User: How does an antibody grip a site where charged and greasy side chains lie close together, across both helices and strands? The target is a cytosolic fatty-acid binding protein domain-containing protein from Didymodactylos carnosus, and the binder is an antibody Fv.

Target: MASSRDSEVEKLKGTWDYIDGENFDDFMKELVEFNETRADGAEVKGTITFSNGRWVHKAVDKDGKVAMVERYIDEKGQQQVVMTCGKVTAKRWYKRV

Starting Fv: VH: QVQLKQSGAELMKPGASVKISCKATGYTFTNYYMEWVKQRPGHGLEWIGEINPRRGRTNYNEKFKGKATLTADTSSNTAYMQLSSLTSEDSAVYYCAREEIDPDNPFQYGGLYFWGQGTSVTVSS VL: DIQLTQSPASLSASVGETVTITCRASGNEDLSIAWYQQKQGKSPQLLVYNIDSLADGVPSRFSGSGSGTQYSLKINSLQPEDFGNYYCQHRDFSSITFGGGTKLELK

A model of the two together, with the target as the first chain:
Amino acid sequence: MASSRDSEVEKLKGTWDYIDGENFDDFMKELVEFNETRADGAEVKGTITFSNGRWVHKAVDKDGKVAMVERYIDEKGQQQVVMTCGKVTAKRWYKRV
Amino acid sequence: QVQLKQSGAELMKPGASVKISCKATGYTFTNYYMEWVKQRPGHGLEWIGEINPRRGRTNYNEKFKGKATLTADTSSNTAYMQLSSLTSEDSAVYYCAREEIDPDNPFQYGGLYFWGQGTSVTVSS
Amino acid sequence: DIQLTQSPASLSASVGETVTITCRASGNEDLSIAWYQQKQGKSPQLLVYNIDSLADGVPSRFSGSGSGTQYSLKINSLQPEDFGNYYCQHRDFSSITFGGGTKLELK
């Protein structure tokens, strides 16, 4: 277990219902190419950090392409999930149940 | 809803070839790998291989190289598996399944959540 | 090139019991382990992925655990609908390997 914990990380836990998202198909298009490039095991190079209310998981493939997931609670109390692969960004957001 | 619908049961003679289809609906076909799995009675599950439908690239279990050929037709959103030189050992149920990527954690394998209904191939002895 | 050995090959248990099925890997690197249930005449159903993540729709009485070369599926408070075959699975970027299976019979 390498990630640190604090009270703000605990806010991301629990049960969340999907509300909506955008640009997910374009993200998946990039991700499937990222995963094909990771066939040599590059996935194990991912890191998780937490600061300023954001949980961030980042990985880099053998060609230097970055994939990243960020999670945080917005001002409405919704969990925002921002996913980036290369230059493509997608979002999904959830409400606590 | 994601659905994988496979072609119907096949009765085949030894030495023949068969082509099984797996039609995908409810998602963008080219954004996900398609997996193929064999199940003989009493032998559990065996992974045959996978295909990236957009690029056509395949990975095969070494045991099935030369036996199975995976293809995909993006105009009909259909994956295919051809089995050649059939023997009684090829009598089995064959499944297609979509590899999952957790939509909220792309760094985790999501397992095989969506499966086709299976296609029974019987090779007469 | 990881091989998976499941144990036991079969077991019988009563409703309400807790059972554990194990999956041993031939390697000792971090593994992506999934578990499947398959009932007679049906497609496999995903139970657990990435060692301990419960798939959508799976009852919380199922749980996965493990590290290194040893992985387990635990079923608390066994129900009549839980009998069938169980398979572990390892996935890396280029291949999938299944364990040999465990048959769970209810008394």
């Amino acid at each position: 277990m390498a990630s640190s914990r604090d009270s703000e990380v605990e806010k991301l836990k629990g049960t969340w219902d999907y509300i909506d998202g955008e640009n997910f198909d374009d993200f998946m298009k990039e991700l499937v190419e990222f995963n094909e490039t990771r066939a040599d095991g590059a996935e194990v190079k991912g890191t998780i950090t937490f600061s300023n209310g954001r949980w961030v998981h980042k990985a880099v493939d053998k060609d230097g392409k970055v994939a990243m997931v960020e999670r945080y609670i917005d001002e409405k109390g919704q969990q925002q999930v921002v996913m980036t692969c290369g230059k493509v960004t997608a979002k999904r957001w959830y409400k606590r149940v | 809803q994601v659905q994988l619908k496979q072609s119907g049961a096949e009765l085949m003679k030894p030495g023949a070839s068969v082509k099984i289809s797996c039609k995908a609906t409810g998602y963008t076909f080219t954004n996900y790998y398609m997996e193929w799995v064999k199940q003989r009675p009493g032998h559990g599950l065996e992974w045959i291989g996978e295909i990236n439908p957009r690029r056509g690239r395949t990975n095969y279990n070494e045991k099935f190289k030369g036996k199975a050929t995976l293809t995909a037709d993006t105009s009909s959103n259909t994956a295919y598996m051809q089995l050649s030189s059939l023997t009684s050992e090829d009598s089995a149920v064959y499944y297609c399944a979509r590899e999952e990527i957790d939509p909220d954690n792309p760094f985790q394998y999501g397992g095989l959540y969506f499966w086709g209904q299976g296609t029974s191939v019987t090779v007469s002895s | 090139d990881i091989q998976l050995t499941q144990s036991p090959a079969s077991l019988s248990a009563s409703v309400g019991e807790t059972v554990t099925i194990t999956c041993r890997a031939s390697g000792n690197e971090d593994l992506s382990i999934a578990w499947y249930q398959q009932k007679q005449g049906k497609s496999p159903q995903l139970l657990v992925y990435n060692i301990d993540s419960l798939a959508d729709g799976v009852p919380s009485r199922f749980s996965g655990s493990g590290s290194g070369t040893q992985y387990s599926l635990k079923i608390n408070s066994l129900q009549p609908e839980d009998f069938g075959n169980y398979y572990c699975q390892h996935r890396d970027f280029s291949s999938i390997t299944f364990g040999g299976g465990t048959k769970l019979e209810l008394k």

Advisor: It has to offer partners to the polar groups while fitting the nonpolar surface between them. All structures and binding changes here come from computation, not measurement. Numbering runs sequentially along each chain, and each mutant is compared with the parent, the best design so far.

User: VH N31, in CDR-H1, hydrogen-bonds to the backbone of target D25 and rests against M28 and K29. Would the Fv bind better or worse after N31D?

Advisor: Far worse, by prediction, and the complex cannot be modelled reliably. Aspartate lacks the amide's hydrogen-bond donor and would bring negative charge near target D25, either of which could be costly.

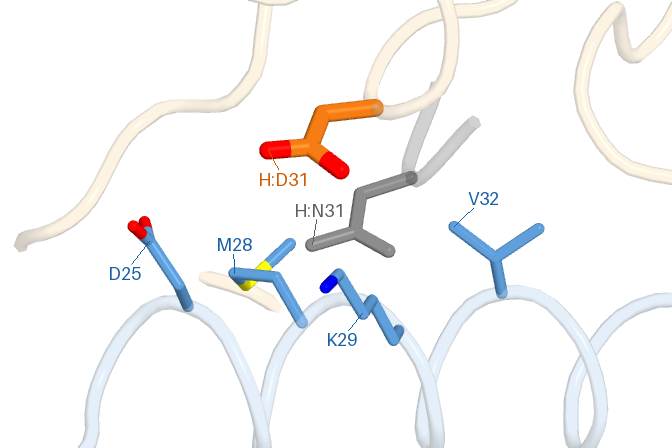
VH N31D with target D25, M28, K29 and V32; close-ups show old side chains in gray, new ones in orange and target residues in blue. These views use one predicted model apiece and draw its polar contacts as dashes; the discussion ignores those that don't recur across predictions.

User: In CDR-H2, VH R54 and R55 both form salt bridges with target E33, and R54 also bonds to the K29 backbone. Does R54Y with R55K leave the target bound more firmly?

Advisor: No, less firmly in the prediction, with no dependable placement of the Fv. Losing both guanidinium groups probably weakens the pairing with E33, though the mutations cannot be judged separately here.

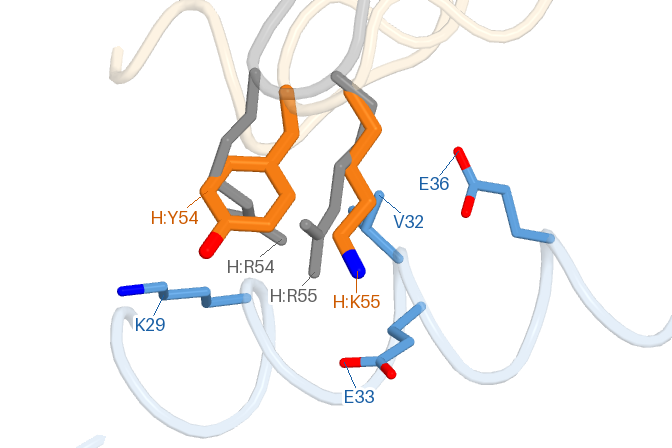
VH R54Y and R55K with target K29, V32, E33 and E36.

User: Nearby, VH R57 lies against target E36 and pairs with its charge. Does R57Y improve recognition?

Advisor: No, predicted recognition worsens. The binding geometry is uncertain, but tyrosine cannot form a salt bridge, which may matter on this acidic stretch of helix.

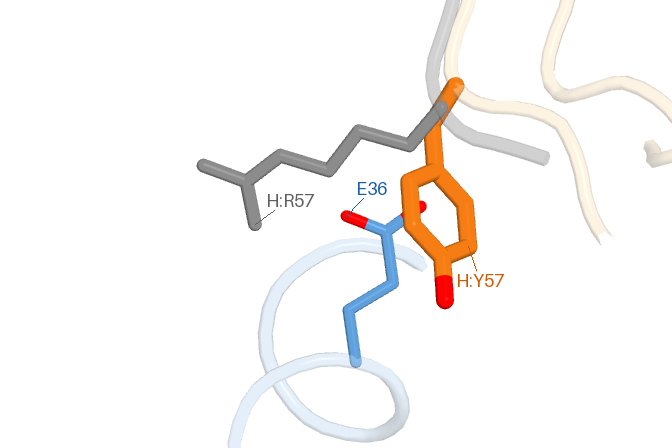
VH R57Y with target E36.

User: VH Y32, in CDR-H1, touches target M28. Does the Y32L mutant bind less or more avidly than the parent?

Advisor: About equally avidly, as modelled. Leucine only grazes target M28 and V32. VH N31 loses its contact with M28, while VH Y33 gains one with target E36. The ring at 32 seems dispensable, but the parent keeps it.

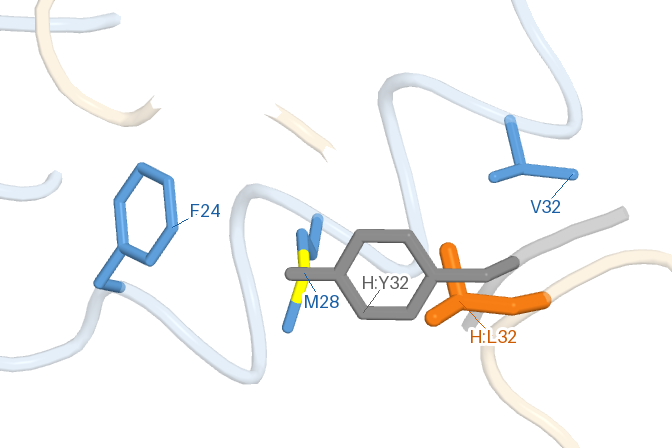
VH Y32L with target F24, M28 and V32.

User: VH T28 in CDR-H1 hydrogen-bonds to target D25, and VH Y109 in CDR-H3 to target E43. Is binding stronger or weaker with T28G and Y109K?

Advisor: Weaker, the prediction says. Neither new residue keeps a lasting contact, so lysine's charge finds no salt bridge with E43. VH P106 gains target M83, while VH Y33 loses target V32. The missing hydroxyl bonds are a plausible cause, in unknown proportions.

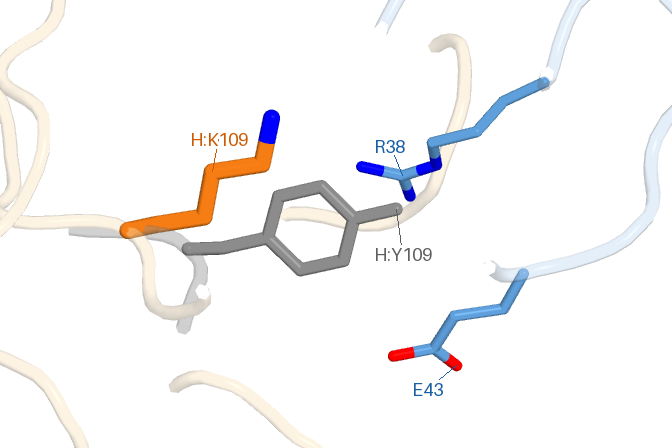
VH Y109K with target R38 and E43.

User: Back to VH R55 and its salt bridge with target E33: better or worse binding after R55Y?

Advisor: Worse, according to the model. Tyrosine hydrogen-bonds to E33 and lies against both it and E36, while VH Y33 loses target V32. A neutral hydrogen bond apparently does not make up for the charge pair.

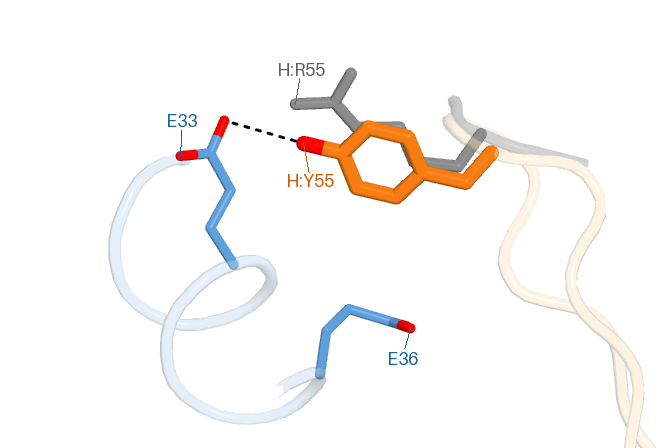
VH R55Y with target E33 and E36.

User: VH F107, in CDR-H3, sits on target strand residues H57, A59, A67, M68 and V69. VL F93, in CDR-L3, touches target A39 and G41. Does F107N with F93W hold the target more firmly?

Advisor: No, the predicted hold is looser, and the arrangement of the complex is unclear. Asparagine may suit that largely nonpolar patch poorly, or tryptophan may be too bulky, or both.

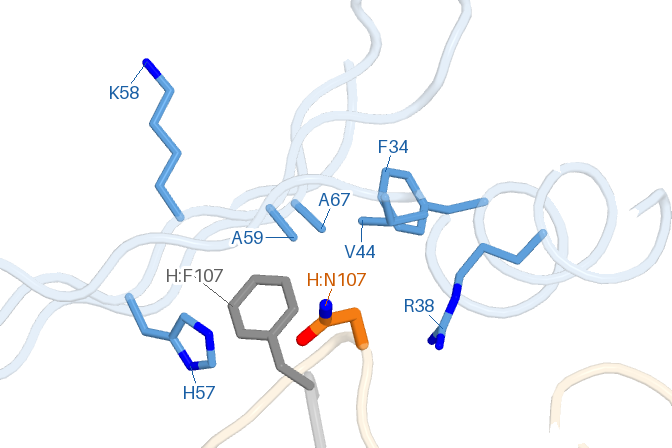
VH F107N with target residues including R38, H57, A59 and A67.

User: Does VH F107I, replacing the same ring on that strand patch, improve recognition?

Advisor: Yes, predicted recognition improves greatly, and this becomes the parent. Isoleucine keeps target H57, A67 and V69, gives up A59 and M68, and reaches helix residue L31. VH N105 gains a hydrogen bond to target H57, and VH P106 meets target M83. A smaller, branched hydrophobe probably lets the loop settle more snugly.

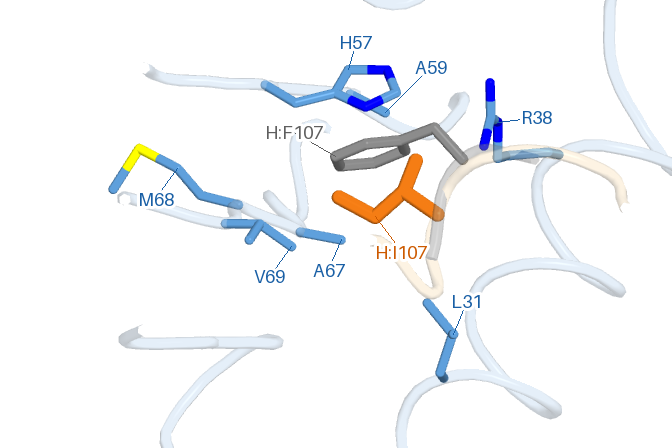
VH F107I with target L31, R38, H57, A59, A67, M68 and V69.

User: In this parent, VH I101 in CDR-H3 touches target M28, and VL F93 touches target R38 and A39. Does I101V with F93L bind less or more avidly?

Advisor: More avidly, by prediction, so both mutations join the parent. Valine keeps M28. Leucine retains R38 and A39, adds target N35 and E43, and bonds to E43 through its backbone. That suggests a better fit for leucine, though neither mutation is tested alone.

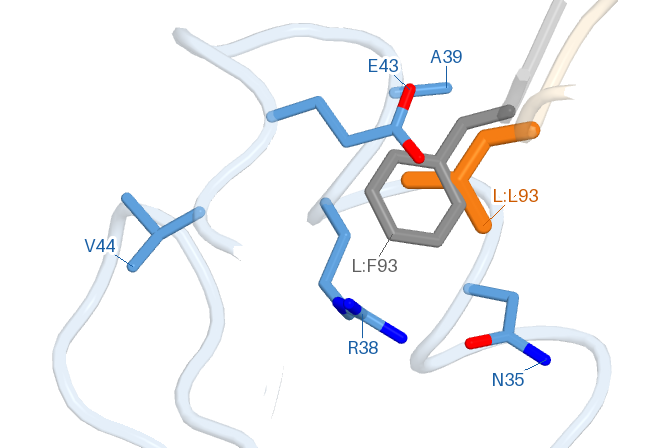
VL F93L with target N35, R38, A39, E43 and V44.

User: VH N31 still bonds to the target D25 backbone, and VH N105 touches target W55 while bonding to H57. Stronger or weaker with N31E and N105F?

Advisor: Much weaker in the prediction, which yields no trustworthy structure. Both amides and their hydrogen bonds are given up. An acid at 31 echoes N31D, but phenylalanine could also crowd the strands.

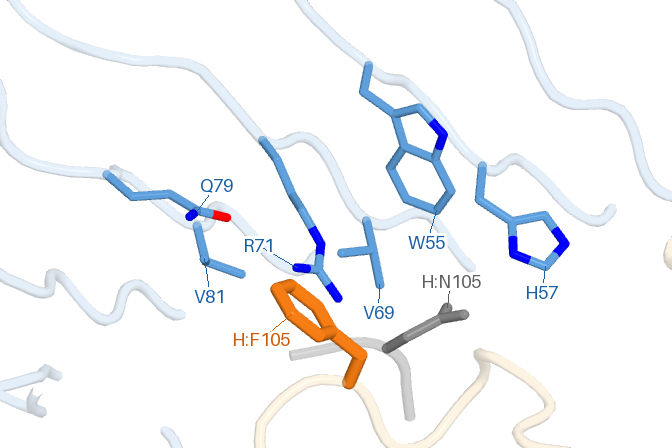
VH N105F with target residues including W55, H57, V69 and R71.

User: In CDR-H3, VH P103 contacts target F24 and R92, and VH P106 contacts target F27, V69 and M83. Would binding be better or worse after P103L and P106V?

Advisor: Far worse, as computed. Leucine meets target F24 and M83, valine meets L31, H57, A67 and V69, and their backbones bond to R71 and H57 respectively. VH D104 swaps its salt bridge from target R92 to R71 and loses its bond to Y94. Proline restricts the backbone, so the pair may hold a loop shape worth more than the new contacts.

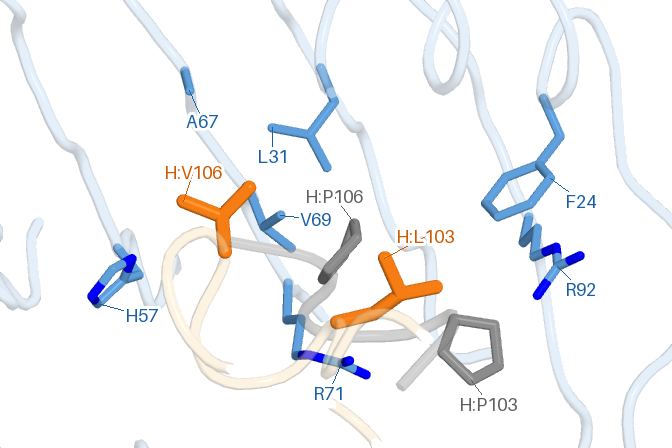
VH P103L and P106V with target residues including F24, L31, H57, R71 and R92.

User: VH R57 now pairs with target D40 and bonds to the E36 backbone, while VH N31 bonds to the D25 backbone. Does N31P with R57Q grip more firmly?

Advisor: No, far less firmly in the model. Proline still touches target M28 and K29, and glutamine touches E36, but both hydrogen bonds and the salt bridge disappear. Contact alone seems a poor substitute, although the cost cannot be divided between the mutations.

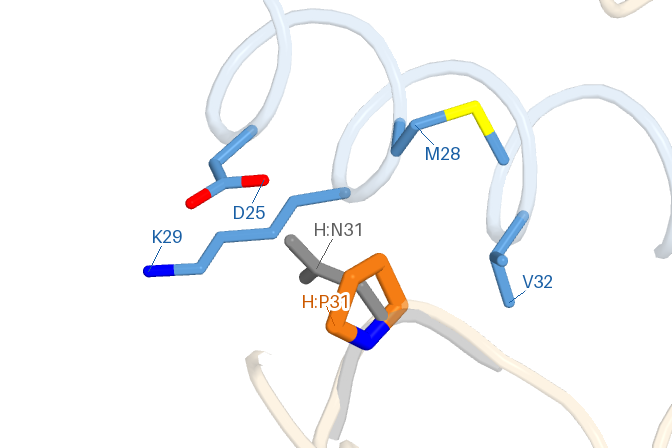
VH N31P with target D25, M28, K29 and V32.

User: VH N105 meets target W55 and H57, and VL L93 meets target N35, R38, A39 and E43. Does N105H with L93K improve recognition?

Advisor: No, recognition is predicted to worsen sharply. Histidine loses W55 and H57 and merely brushes target R71. Lysine touches target A39 and D40 without a salt bridge and loses the backbone bond to E43. Either loss of fit could be responsible.

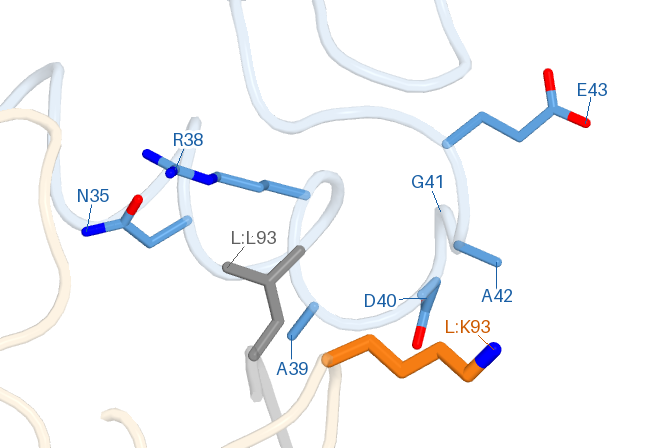
VL L93K with target residues including N35, R38, A39, D40 and E43.

User: VH R54 lies along target K29 and pairs with E33. Does R54Y by itself bind less or more avidly?

Advisor: Less avidly, by prediction. Tyrosine keeps the K29 contact but loses the salt bridge, which points to charge as arginine's main contribution.

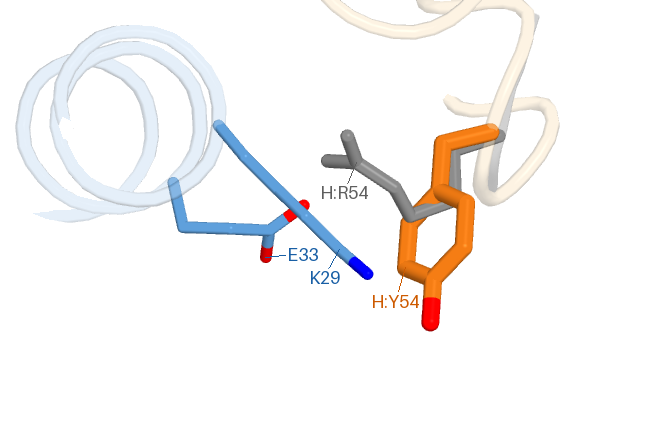
VH R54Y with target K29 and E33.

User: VL D30 in CDR-L1 pairs with target K45, while VL D92 in CDR-L3 sits near the similarly charged target E43. Stronger or weaker with D30N and D92E?

Advisor: Neither; predicted binding is about equal, and the parent stays. Asparagine hardly reaches K45, glutamate remains near E43, and VH R57 loses its bond to the target E36 backbone. The K45 salt bridge may contribute little, unless the mutations offset each other.

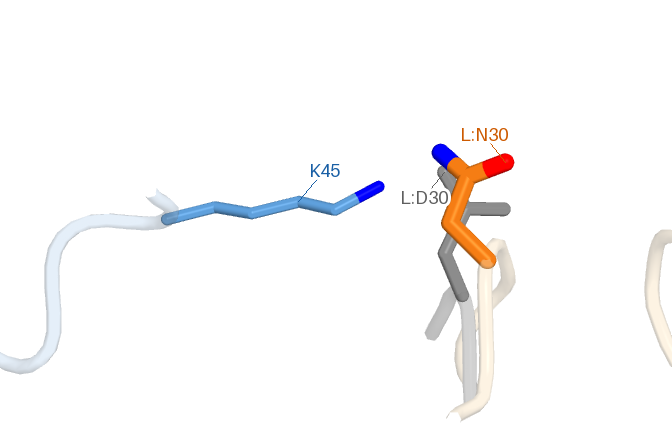
VL D30N with target K45.

User: VH V101 rests on target M28. Better or worse binding after V101T?

Advisor: Worse, the model suggests. Threonine keeps M28 and adds target F24, but it places a hydroxyl beside these nonpolar side chains, probably shedding water without a hydrogen bond in return.

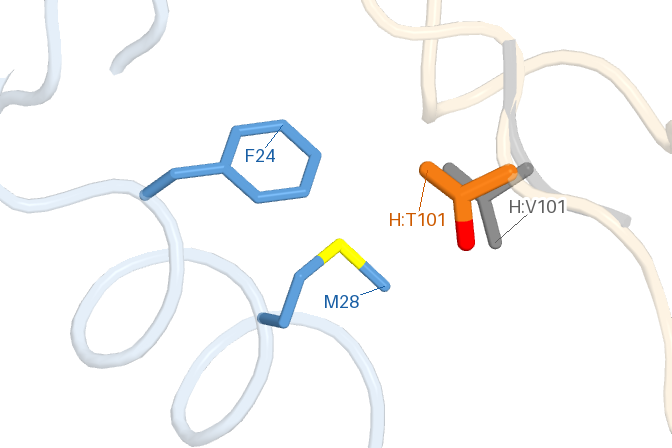
VH V101T with target F24 and M28.

User: Which design comes out best overall?

Advisor: The one carrying VH F107I, VH I101V and VL F93L. It is predicted to bind far better than the starting Fv, with a confidently modelled interface.

Final Fv: VH: QVQLKQSGAELMKPGASVKISCKATGYTFTNYYMEWVKQRPGHGLEWIGEINPRRGRTNYNEKFKGKATLTADTSSNTAYMQLSSLTSEDSAVYYCAREEVDPDNPIQYGGLYFWGQGTSVTVSS VL: DIQLTQSPASLSASVGETVTITCRASGNEDLSIAWYQQKQGKSPQLLVYNIDSLADGVPSRFSGSGSGTQYSLKINSLQPEDFGNYYCQHRDLSSITFGGGTKLELK

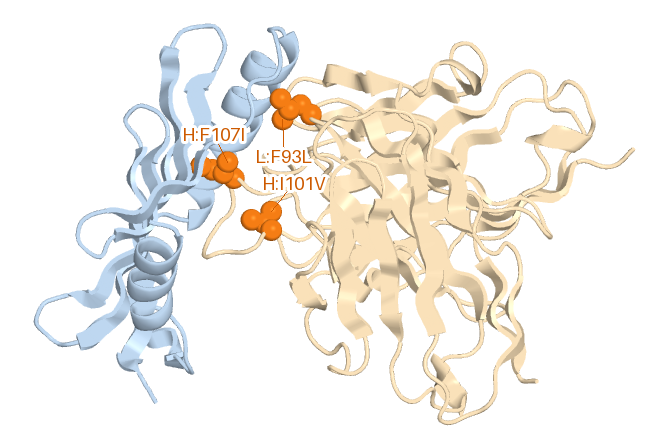
The final complex, with the target in pale blue, the binder in pale orange and side chains that differ from the start as orange spheres.

User: What does this target want from a binder?

Advisor: The predictions favor aliphatic side chains on its nonpolar surface. The clearest case is isoleucine at VH 107, against target H57, A67 and V69. Valine at VH 101, on target M28, and leucine at VL 93, between target N35 and E43, are favored as a pair.

Along the acidic helices, they favor arginines at VH 54, 55 and 57, facing target E33, E36 and D40, and asparagine at VH 31 for the D25 backbone. Evidence from paired mutations also supports keeping VH P103, N105 and P106 against the strands, and the hydroxyls of VH T28 and Y109 for target D25 and E43. VH 32 and VL 30 and 92 appear more tolerant.

They argue against an acid at VH 31, a hydroxyl at VH 101 and tyrosine in place of the CDR-H2 arginines, and against trading a salt bridge or a well-shaped loop merely for more contact.